On this DUF721 domain-containing protein from Betaproteobacteria, the surface the binder covers is formed mostly by two helical stretches. Leucines, valines and prolines lie there alongside glutamines and acidic side chains.

The target sequence is: MTPPPKQQAHTRPLSEALGANAMLGNLLERLRESEARLRCVRQVLPPAMRAHVRGGVLDEEGWNLLVPNSAVAAKLRQCLPLIEQVLLEDGWRRVALRVKVQAPER

The binder is a 119-residue nanobody, which starts as: EVQLVESGGGVVQPGGSLRLSCAASGSTSNIKGMYWYRQAAGIERELIATIRSDGKTVYVDSVKGRFTISRDNSENTMYLQMNSLRAEDTGLYYCAARSAIDDTYILYWGQGTLVTVSS

Backbone model:
């Protein structure tokens, strides 16, 4: 009958991680979190911008949002305060949002 | 399911004001946040303002200080007070709401209300 600690918005299992298998588990958790956050962000973005925005590195200091060029980056940066609010409403802990330009993958 | 109806659009001179309303009905108890978007001709719809269920508001820089989002004690109506309107504010304004259902969030849209800023 243990409440899952929500100690909550924090990265609770990460403090236990040592060795290669623990390191892989921590990476998978960060990837899942990045994907979940991206779904939240994409829901409120216009459809055309939605296709251009990808999730990047998520760590304790911040989360990278990847875009294909500086024009999309400028538009996304205008929306960052609103995106932060949507993420907080969904219950995600606050992290810095960093917009990075990265050429689209082929 | 949530239904949203915008009203209050119209024609106004530069420097003027308008107040938009968004009335929500249906299954409104699960609404987590509400949003205003606008779309000018030939460009994509942009998110311009949000209000969380706890009342916190955030705006894009282009409207900050001129537009104010608020909600009525009737709990199901959101407003956008638009002051110091400029020609670039012309466009179709949409209300949107995010509702949580079974760990899934669904975004509902209104039909839009037209705001024209011209001399």
């Amino acid at each position: 009958m243990t409440p899952p600690p929500k100690q909550q918005a924090h990265t609770r299992p990460l403090s236990e991680a040592l060795g290669a298998n623990a390191m892989l588990g921590n990476l998978l958790e960060r990837l899942r979190e990045s994907e979940a956050r991206l779904r939240c962000v994409r829901q409120v973005l216009p459809p055309a911008m939605r296709a251009h925005v990808r999730g990047g590195v998520l760590d304790e200091e911040g989360w990278n949002l990847l875009v294909p060029n500086s024009a999309v980056a400028a538009k996304l940066r205008q929306c960052l305060p609103l995106i932060e609010q949507v993420l907080l409403e969904d219950g995600w802990r606050r992290v810095a949002l960093r917009v990075k330009v990265q050429a689209p993958e082929r | 399911e949530v239904q949203l109806v915008e009203s209050g659009g119209g024609v106004v001179q530069p420097g003027g004001s308008l107040r938009l309303s968004c009335a929500a009905s249906g299954s409104t108890s699960n609404i987590k946040g509400m949003y205003w978007y606008r779309q000018a001709a030939g460009i994509e719809r942009e998110l311009i303002a949000t209000i969380r269920s706890d009342g916190k508001t955030v705006y894009v820089d282009s409207v900050k200080g001129r537009f104010t989002i608020s909600r009525d004690n009737s709990e199901n109506t959101m407003y956008l007070q638009m002051n110091s309107l400029r020609a670039e504010d012309t466009g179709l304004y949409y209300c949107a709401a995010r509702s949580a259902i079974d760990d899934t969030y669904i975004l509902y849209w209104g039909q839009g209300t037209l705001v024209t800023v011209s001399s």

Residues are numbered sequentially along each chain, not by an antibody scheme. Every structure and binding outcome here is a prediction from a modeled interface, not a measurement. Each mutant is built on the working design, meaning the best one so far. The starting nanobody has no reliable modeled position on the target.

## Positions 32, 33 and 50

What is the expected effect of K32→F/G33→I/T50→A on binding? It is expected to diminish binding. The substitutions add hydrophobic bulk to the binder's CDR1 loop and trim a threonine in CDR2. Neither version settles convincingly on the target, so contacts cannot explain the difference. The starting sequence remains the working design.

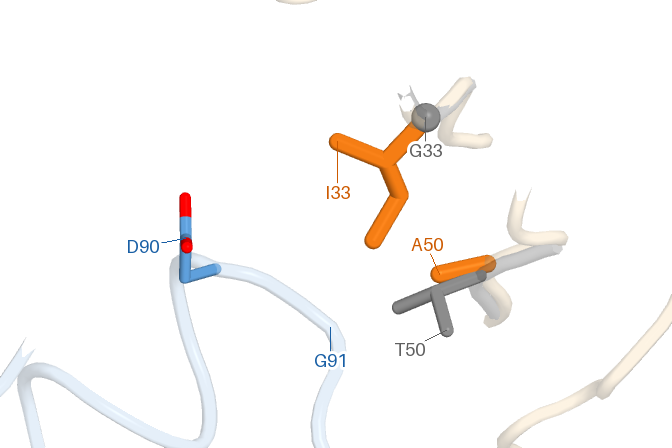
T50→A and G33→I near target D90 and G91, with the old binder laid onto the new pose, old side chains in gray, new ones in orange and target residues in blue. Throughout, dashed lines are the polar contacts of just the one model drawn; the description keeps to bonds found in a majority of the models.

## Lysine at 105

What happens to binding when the binder carries Y105→K? Binding probably improves. The nanobody now takes up a defined position, in which this CDR3 lysine lies against target D90 and forms a salt bridge with it, while its backbone hydrogen-bonds to target Q43. Tyrosine has no positive charge to offer an aspartate, so the charge pairing plausibly helps anchor the loop. K105 is carried forward.

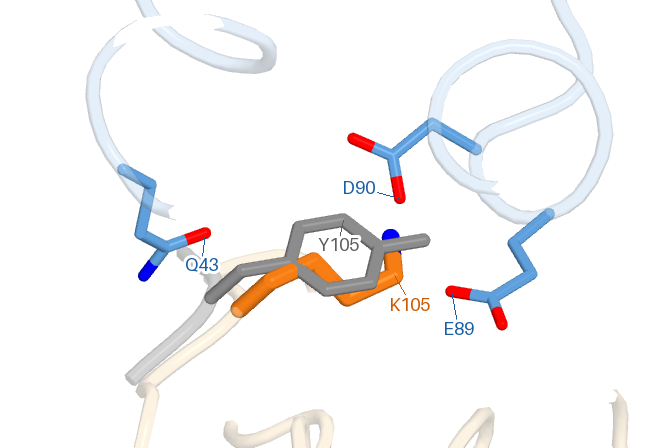
Y105→K beside target Q43, E89 and D90.

## Threonine at 58

Does V58→T tighten or loosen the binder's hold? The predicted hold is much looser. In the working design, this CDR2 valine rests against target P81, L82 and Q85, whereas the mutant cannot be placed reliably. Threonine is nearly the same shape but swaps a methyl for a hydroxyl, which suggests that a polar group is costly against proline and leucine.

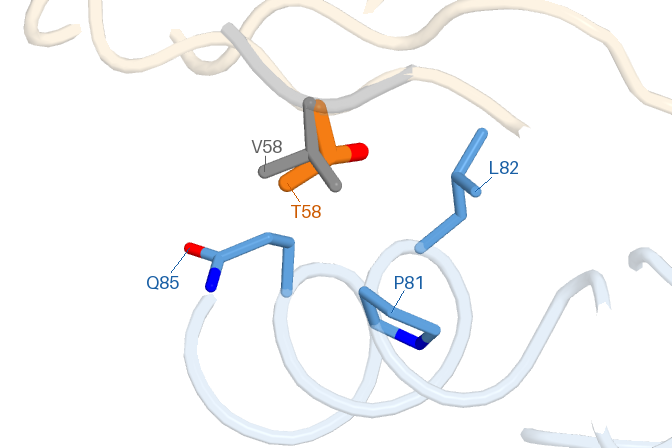
V58→T laid onto the earlier design's pose, with target P81, L82 and Q85.

## Alanine at 58

How does V58→A alter the interaction? The modeled interaction is enhanced. Alanine gives up valine's contact with target Q85 but keeps P81 and L82. Elsewhere, binder E44 now meets target P46 and hydrogen-bonds to the backbone of target A48, binder L47 reaches target V44, and binder K56 leaves target Q85. A smaller side chain that is still nonpolar may let the framework settle closer. A58 joins K105 in the working design.

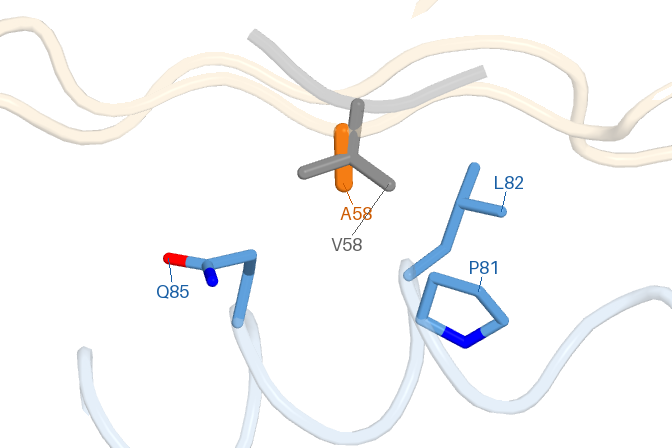
V58→A beside target P81, L82 and Q85.

## Glycine at 58

What effect should we expect from A58→G? Binding is expected to weaken. Where alanine sits against target P81 and L82, glycine only grazes them and Q85. Binder R52 gains contact with target E89, but that does not make up the difference. Alanine's methyl probably supplies useful packing, and glycine may also make the backbone more flexible.

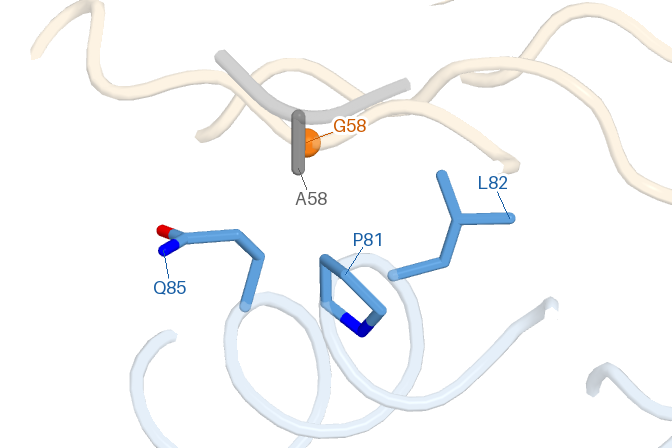
A58→G with target P81, L82 and Q85.

## Tyrosine at 58

What happens to binding with A58→Y? It probably deteriorates sharply. Alanine's fit against target P81 and L82 gives way to a model with no dependable binding position. The likely reason is that an aromatic ring needs more room than this spot offers, and alanine stays.

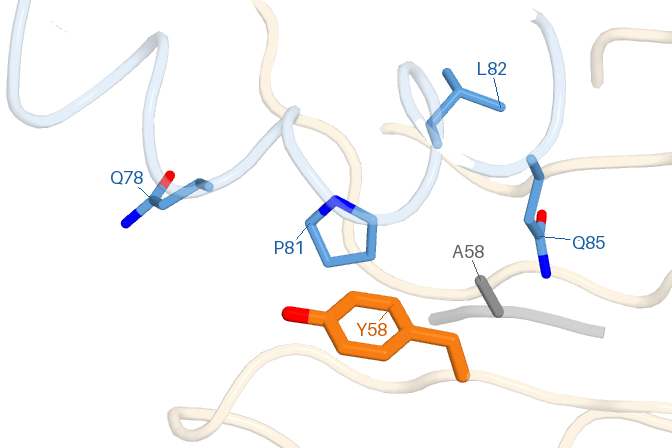
A58→Y among target Q78, P81, L82 and Q85.

## Positions 35, 50 and 107

Does Y35→K/T50→F/L107→H change how well the binder holds on? Yes, the predicted hold is greatly reduced. Beforehand, binder Y35 hydrogen-bonds to target E89, binder T50 touches target L82, and binder L107 leans on target Q43. Afterward, the placement is uncertain. With a contact altered in every CDR at once, no single substitution can take the blame.

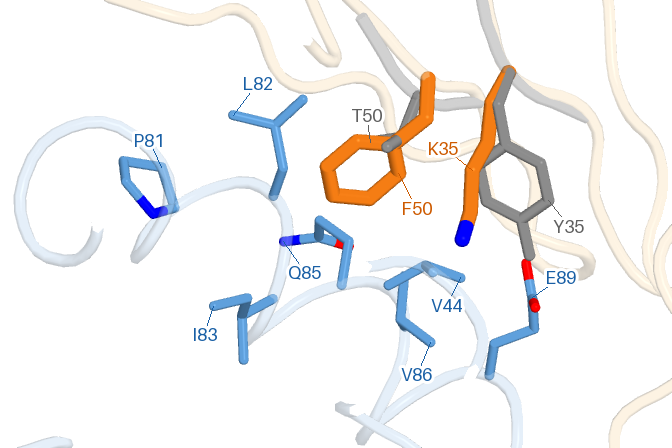
T50→F and Y35→K laid onto the earlier design's pose, near target V44, L82, V86 and E89.

## Positions 32, 34 and 58

How does K32→V/M34→F/A58→S affect the interaction? The computed interaction is greatly diminished, and no clear arrangement emerges. In the working design, K32 lies against target E89, M34 just brushes it, and A58 meets target P81 and L82. A hydroxyl at 58 echoes the threonine mutant, but either CDR1 substitution could also be responsible.

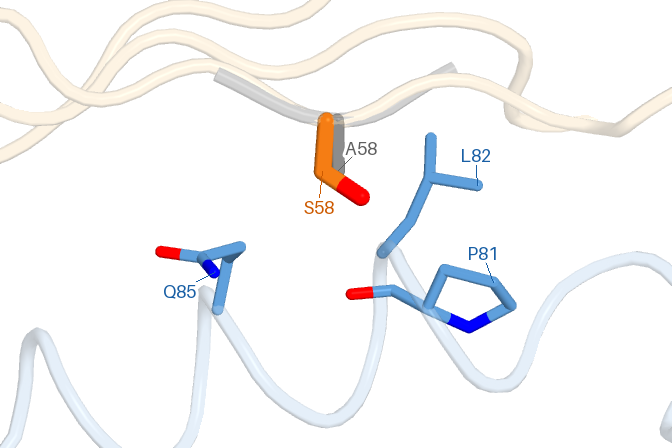
A58→S beside target P81, L82 and Q85.

## Valine at 98

What is R98→V expected to do to binding? It is expected to diminish binding severely. This CDR3 arginine forms salt bridges with target E89 and D90 and a hydrogen bond with target Q43. With valine, the model no longer finds a convincing fit, probably because a short, uncharged side chain can replace none of those bonds.

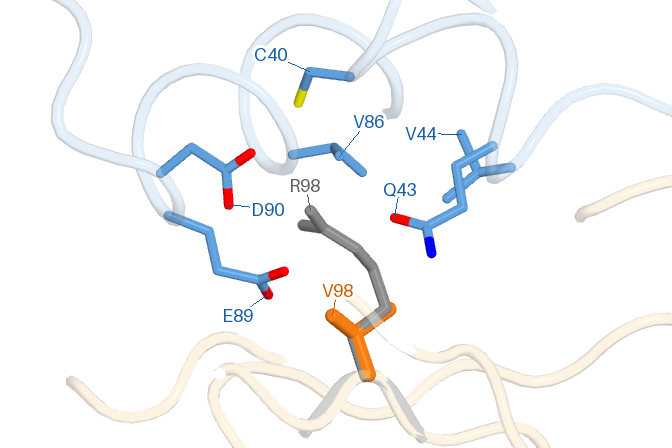
R98→V laid onto the earlier design's pose, near target Q43, E89 and D90.

## Glutamate at 33

What happens when the binder carries G33→E? Binding probably gets much worse. The backbone of this CDR1 glycine hydrogen-bonds to target E89, and the mutant has no settled position. Glutamate would bring both bulk and negative charge close to an acidic residue, so crowding and repulsion are each plausible causes.

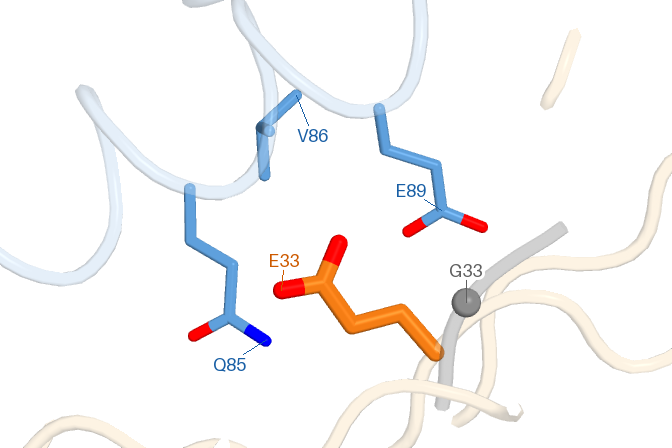
G33→E beside target Q85, V86 and E89.

## Tyrosine at 98

Does R98→Y make the hold firmer or weaker? The modeled hold is far weaker. Arginine's bonds to target Q43, E89 and D90 give way to an uncertain placement. Tyrosine is large and can hydrogen-bond, yet it fares poorly just as valine does, which points to arginine's charge and reach as the useful features.

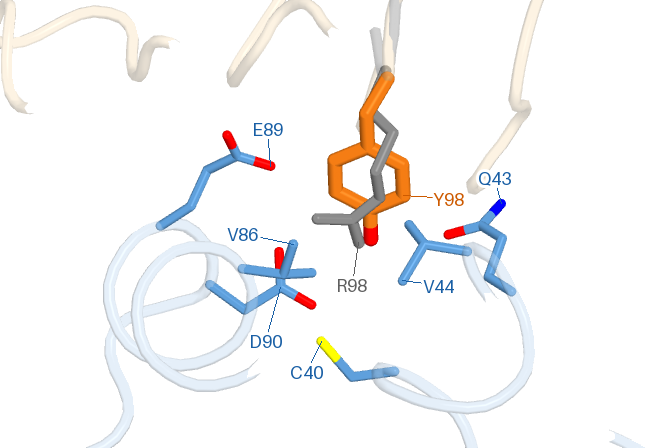
R98→Y laid onto the earlier design's pose, with target Q43, E89 and D90.

## Isoleucine at 59

How does Y59→I alter the interaction? It leaves the predicted interaction about the same. The CDR2 tyrosine only skims target P81 and L82, and isoleucine skims L82 alone, while binder R52 picks up contact with target E89. The ring seems to contribute little. With no clear gain, the working design keeps Y59.

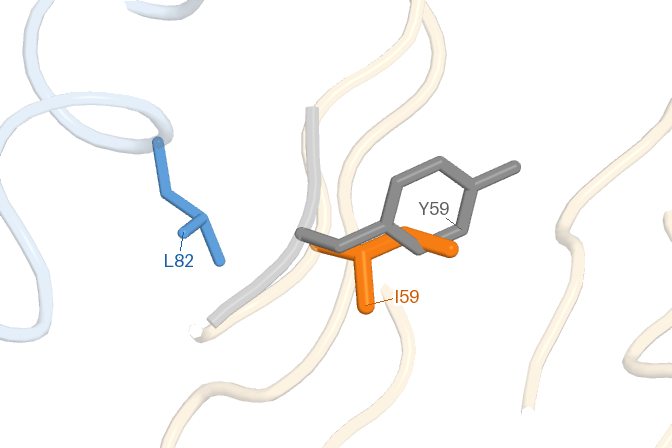
Y59→I beside target L82.

## Positions 98, 105 and 106

What is the expected effect of R98→P/K105→F/I106→F? Binding is expected to fall steeply. Binder R98 and K105 both bond to target Q43 and D90, with R98 also reaching E89, while binder I106 hardly meets Q43. The mutant cannot be positioned with confidence. Stripping these positive charges from CDR3 is a likely cause, though proline and the added rings may also reshape the loop.

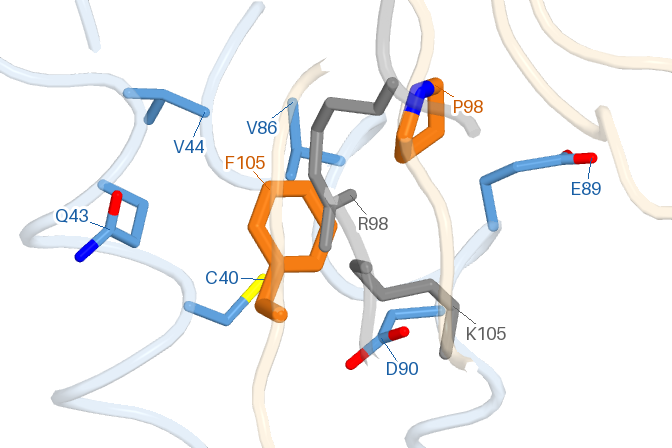
K105→F and R98→P near target Q43, E89 and D90.

## Positions 33, 50 and 105

What becomes of binding with G33→A/T50→Y/K105→H? It probably deteriorates a great deal, and the model offers no trustworthy complex. In the working design, G33 bonds through its backbone to target E89, T50 touches target L82, and K105 bonds to target Q43 and D90. Histidine is mostly neutral and may not sustain the salt bridge, but added bulk at 33 or 50 could matter as much.

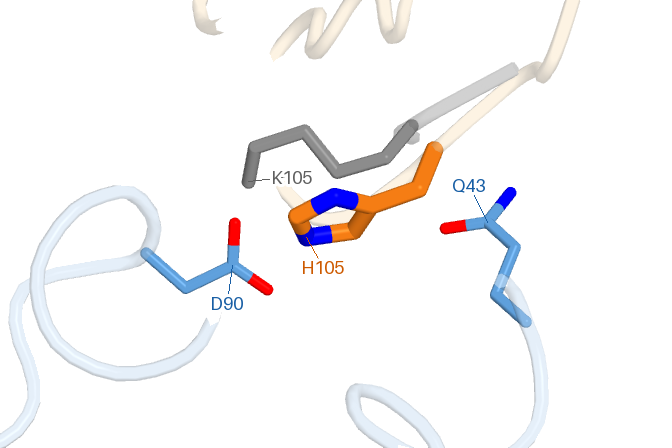
K105→H laid onto the earlier design's pose, with target Q43 and D90.

## Positions 33, 50 and 52

Does G33→P/T50→A/R52→L affect the binder's hold? Yes, the computed hold is much reduced, with no well-defined placement. Proline at 33 lacks a backbone NH to donate to target E89, alanine at 50 offers target L82 less surface, and leucine at 52 cannot reproduce arginine's hydrogen bond to target Q85. Any of these could contribute.

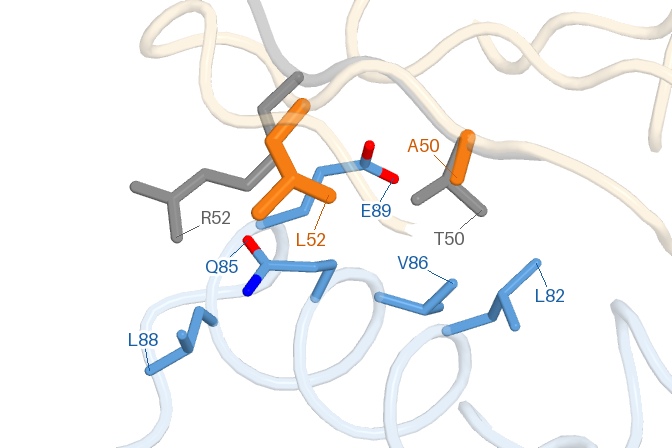
R52→L and T50→A laid onto the earlier design's pose, near target L82, Q85 and E89.

## Threonine at 107

How does L107→T change the interaction? The modeled interaction is strongly diminished. This CDR3 leucine lies against target Q43, and with threonine the binder's position becomes unclear. A shorter, more polar side chain may cover the glutamine less well, although that contact alone hardly explains so large a drop.

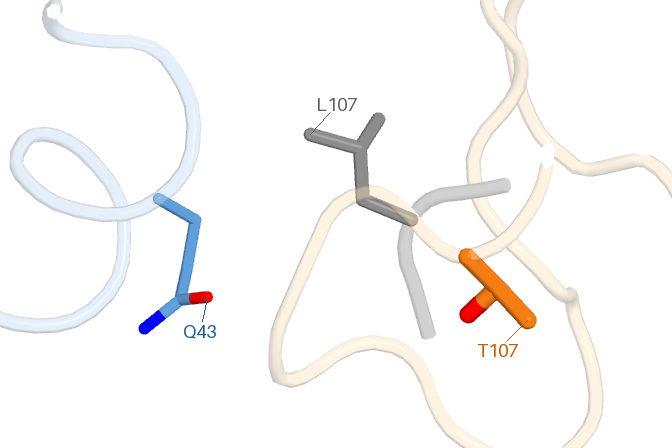
L107→T beside target Q43.

## Positions 30, 59 and 100

What should we expect from N30→G/Y59→L/A100→K? It is expected to enhance binding. Binder positions 30 and 100 make no lasting target contact before or after, and leucine at 59 merely grazes target L82, where tyrosine grazes both P81 and L82.

The larger shifts lie elsewhere. Binder Y35, T50 and R52 gain contact with target V44, Q85 and E89, respectively. Binder G33 and Y35 lose their hydrogen bonds to target E89, and binder L47 leaves target V44. The interface seems to reseat, but the contacts do not reveal which substitution helps. All three enter the working design.

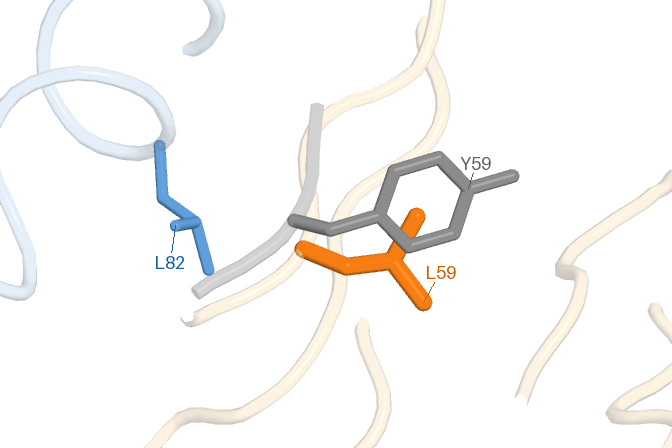
Y59→L beside target L82.

## Arginine at 32

What happens to binding when the binder carries K32→R? It probably stays about level. Lysine and arginine both rest against target E89, suggesting that either long, positive side chain serves here. The working design keeps K32.

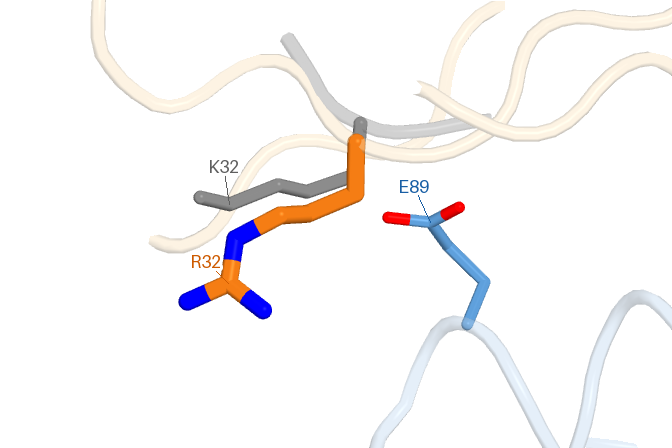
K32→R beside target E89.

## What this target wants

The best design overall carries N30→G/V58→A/Y59→L/A100→K/Y105→K. It is predicted to bind far better than the start, with moderate confidence in the modeled interface.

Its sequence is: EVQLVESGGGVVQPGGSLRLSCAASGSTSGIKGMYWYRQAAGIERELIATIRSDGKTALVDSVKGRFTISRDNSENTMYLQMNSLRAEDTGLYYCAARSKIDDTKILYWGQGTLVTVSS

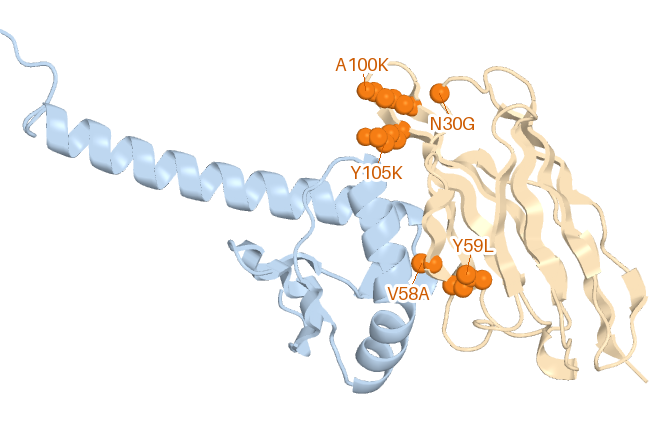
The whole final complex, with the target in pale blue, the binder in pale orange and the side chains that differ from the start as orange spheres.

The predictions favor positive side chains facing the target's acidic E89 and D90. In the final model, binder R98 and K105 form salt bridges with D90 and hydrogen-bond to target Q43, against which binder L107 also rests. Binder R52 pairs with E89 and hydrogen-bonds to target Q85, while binder K32 and S53 add further contact with E89.

Against target P81 and L82, the predictions favor a small nonpolar side chain at binder position 58, with alanine ahead of both valine and glycine. Binder L47, T50 and V60 also gather around target L82. Binder Y35 covers target V44 and V86, and binder Y37 hydrogen-bonds to the backbone of V44.

The choices to avoid, by these predictions, are an uncharged residue at 98, a return to tyrosine at 105, a polar or bulky side chain at 58, glutamate at 33 and threonine at 107. There appears to be more freedom at 59, which accepts isoleucine or leucine, and at 32, where arginine can stand in for lysine.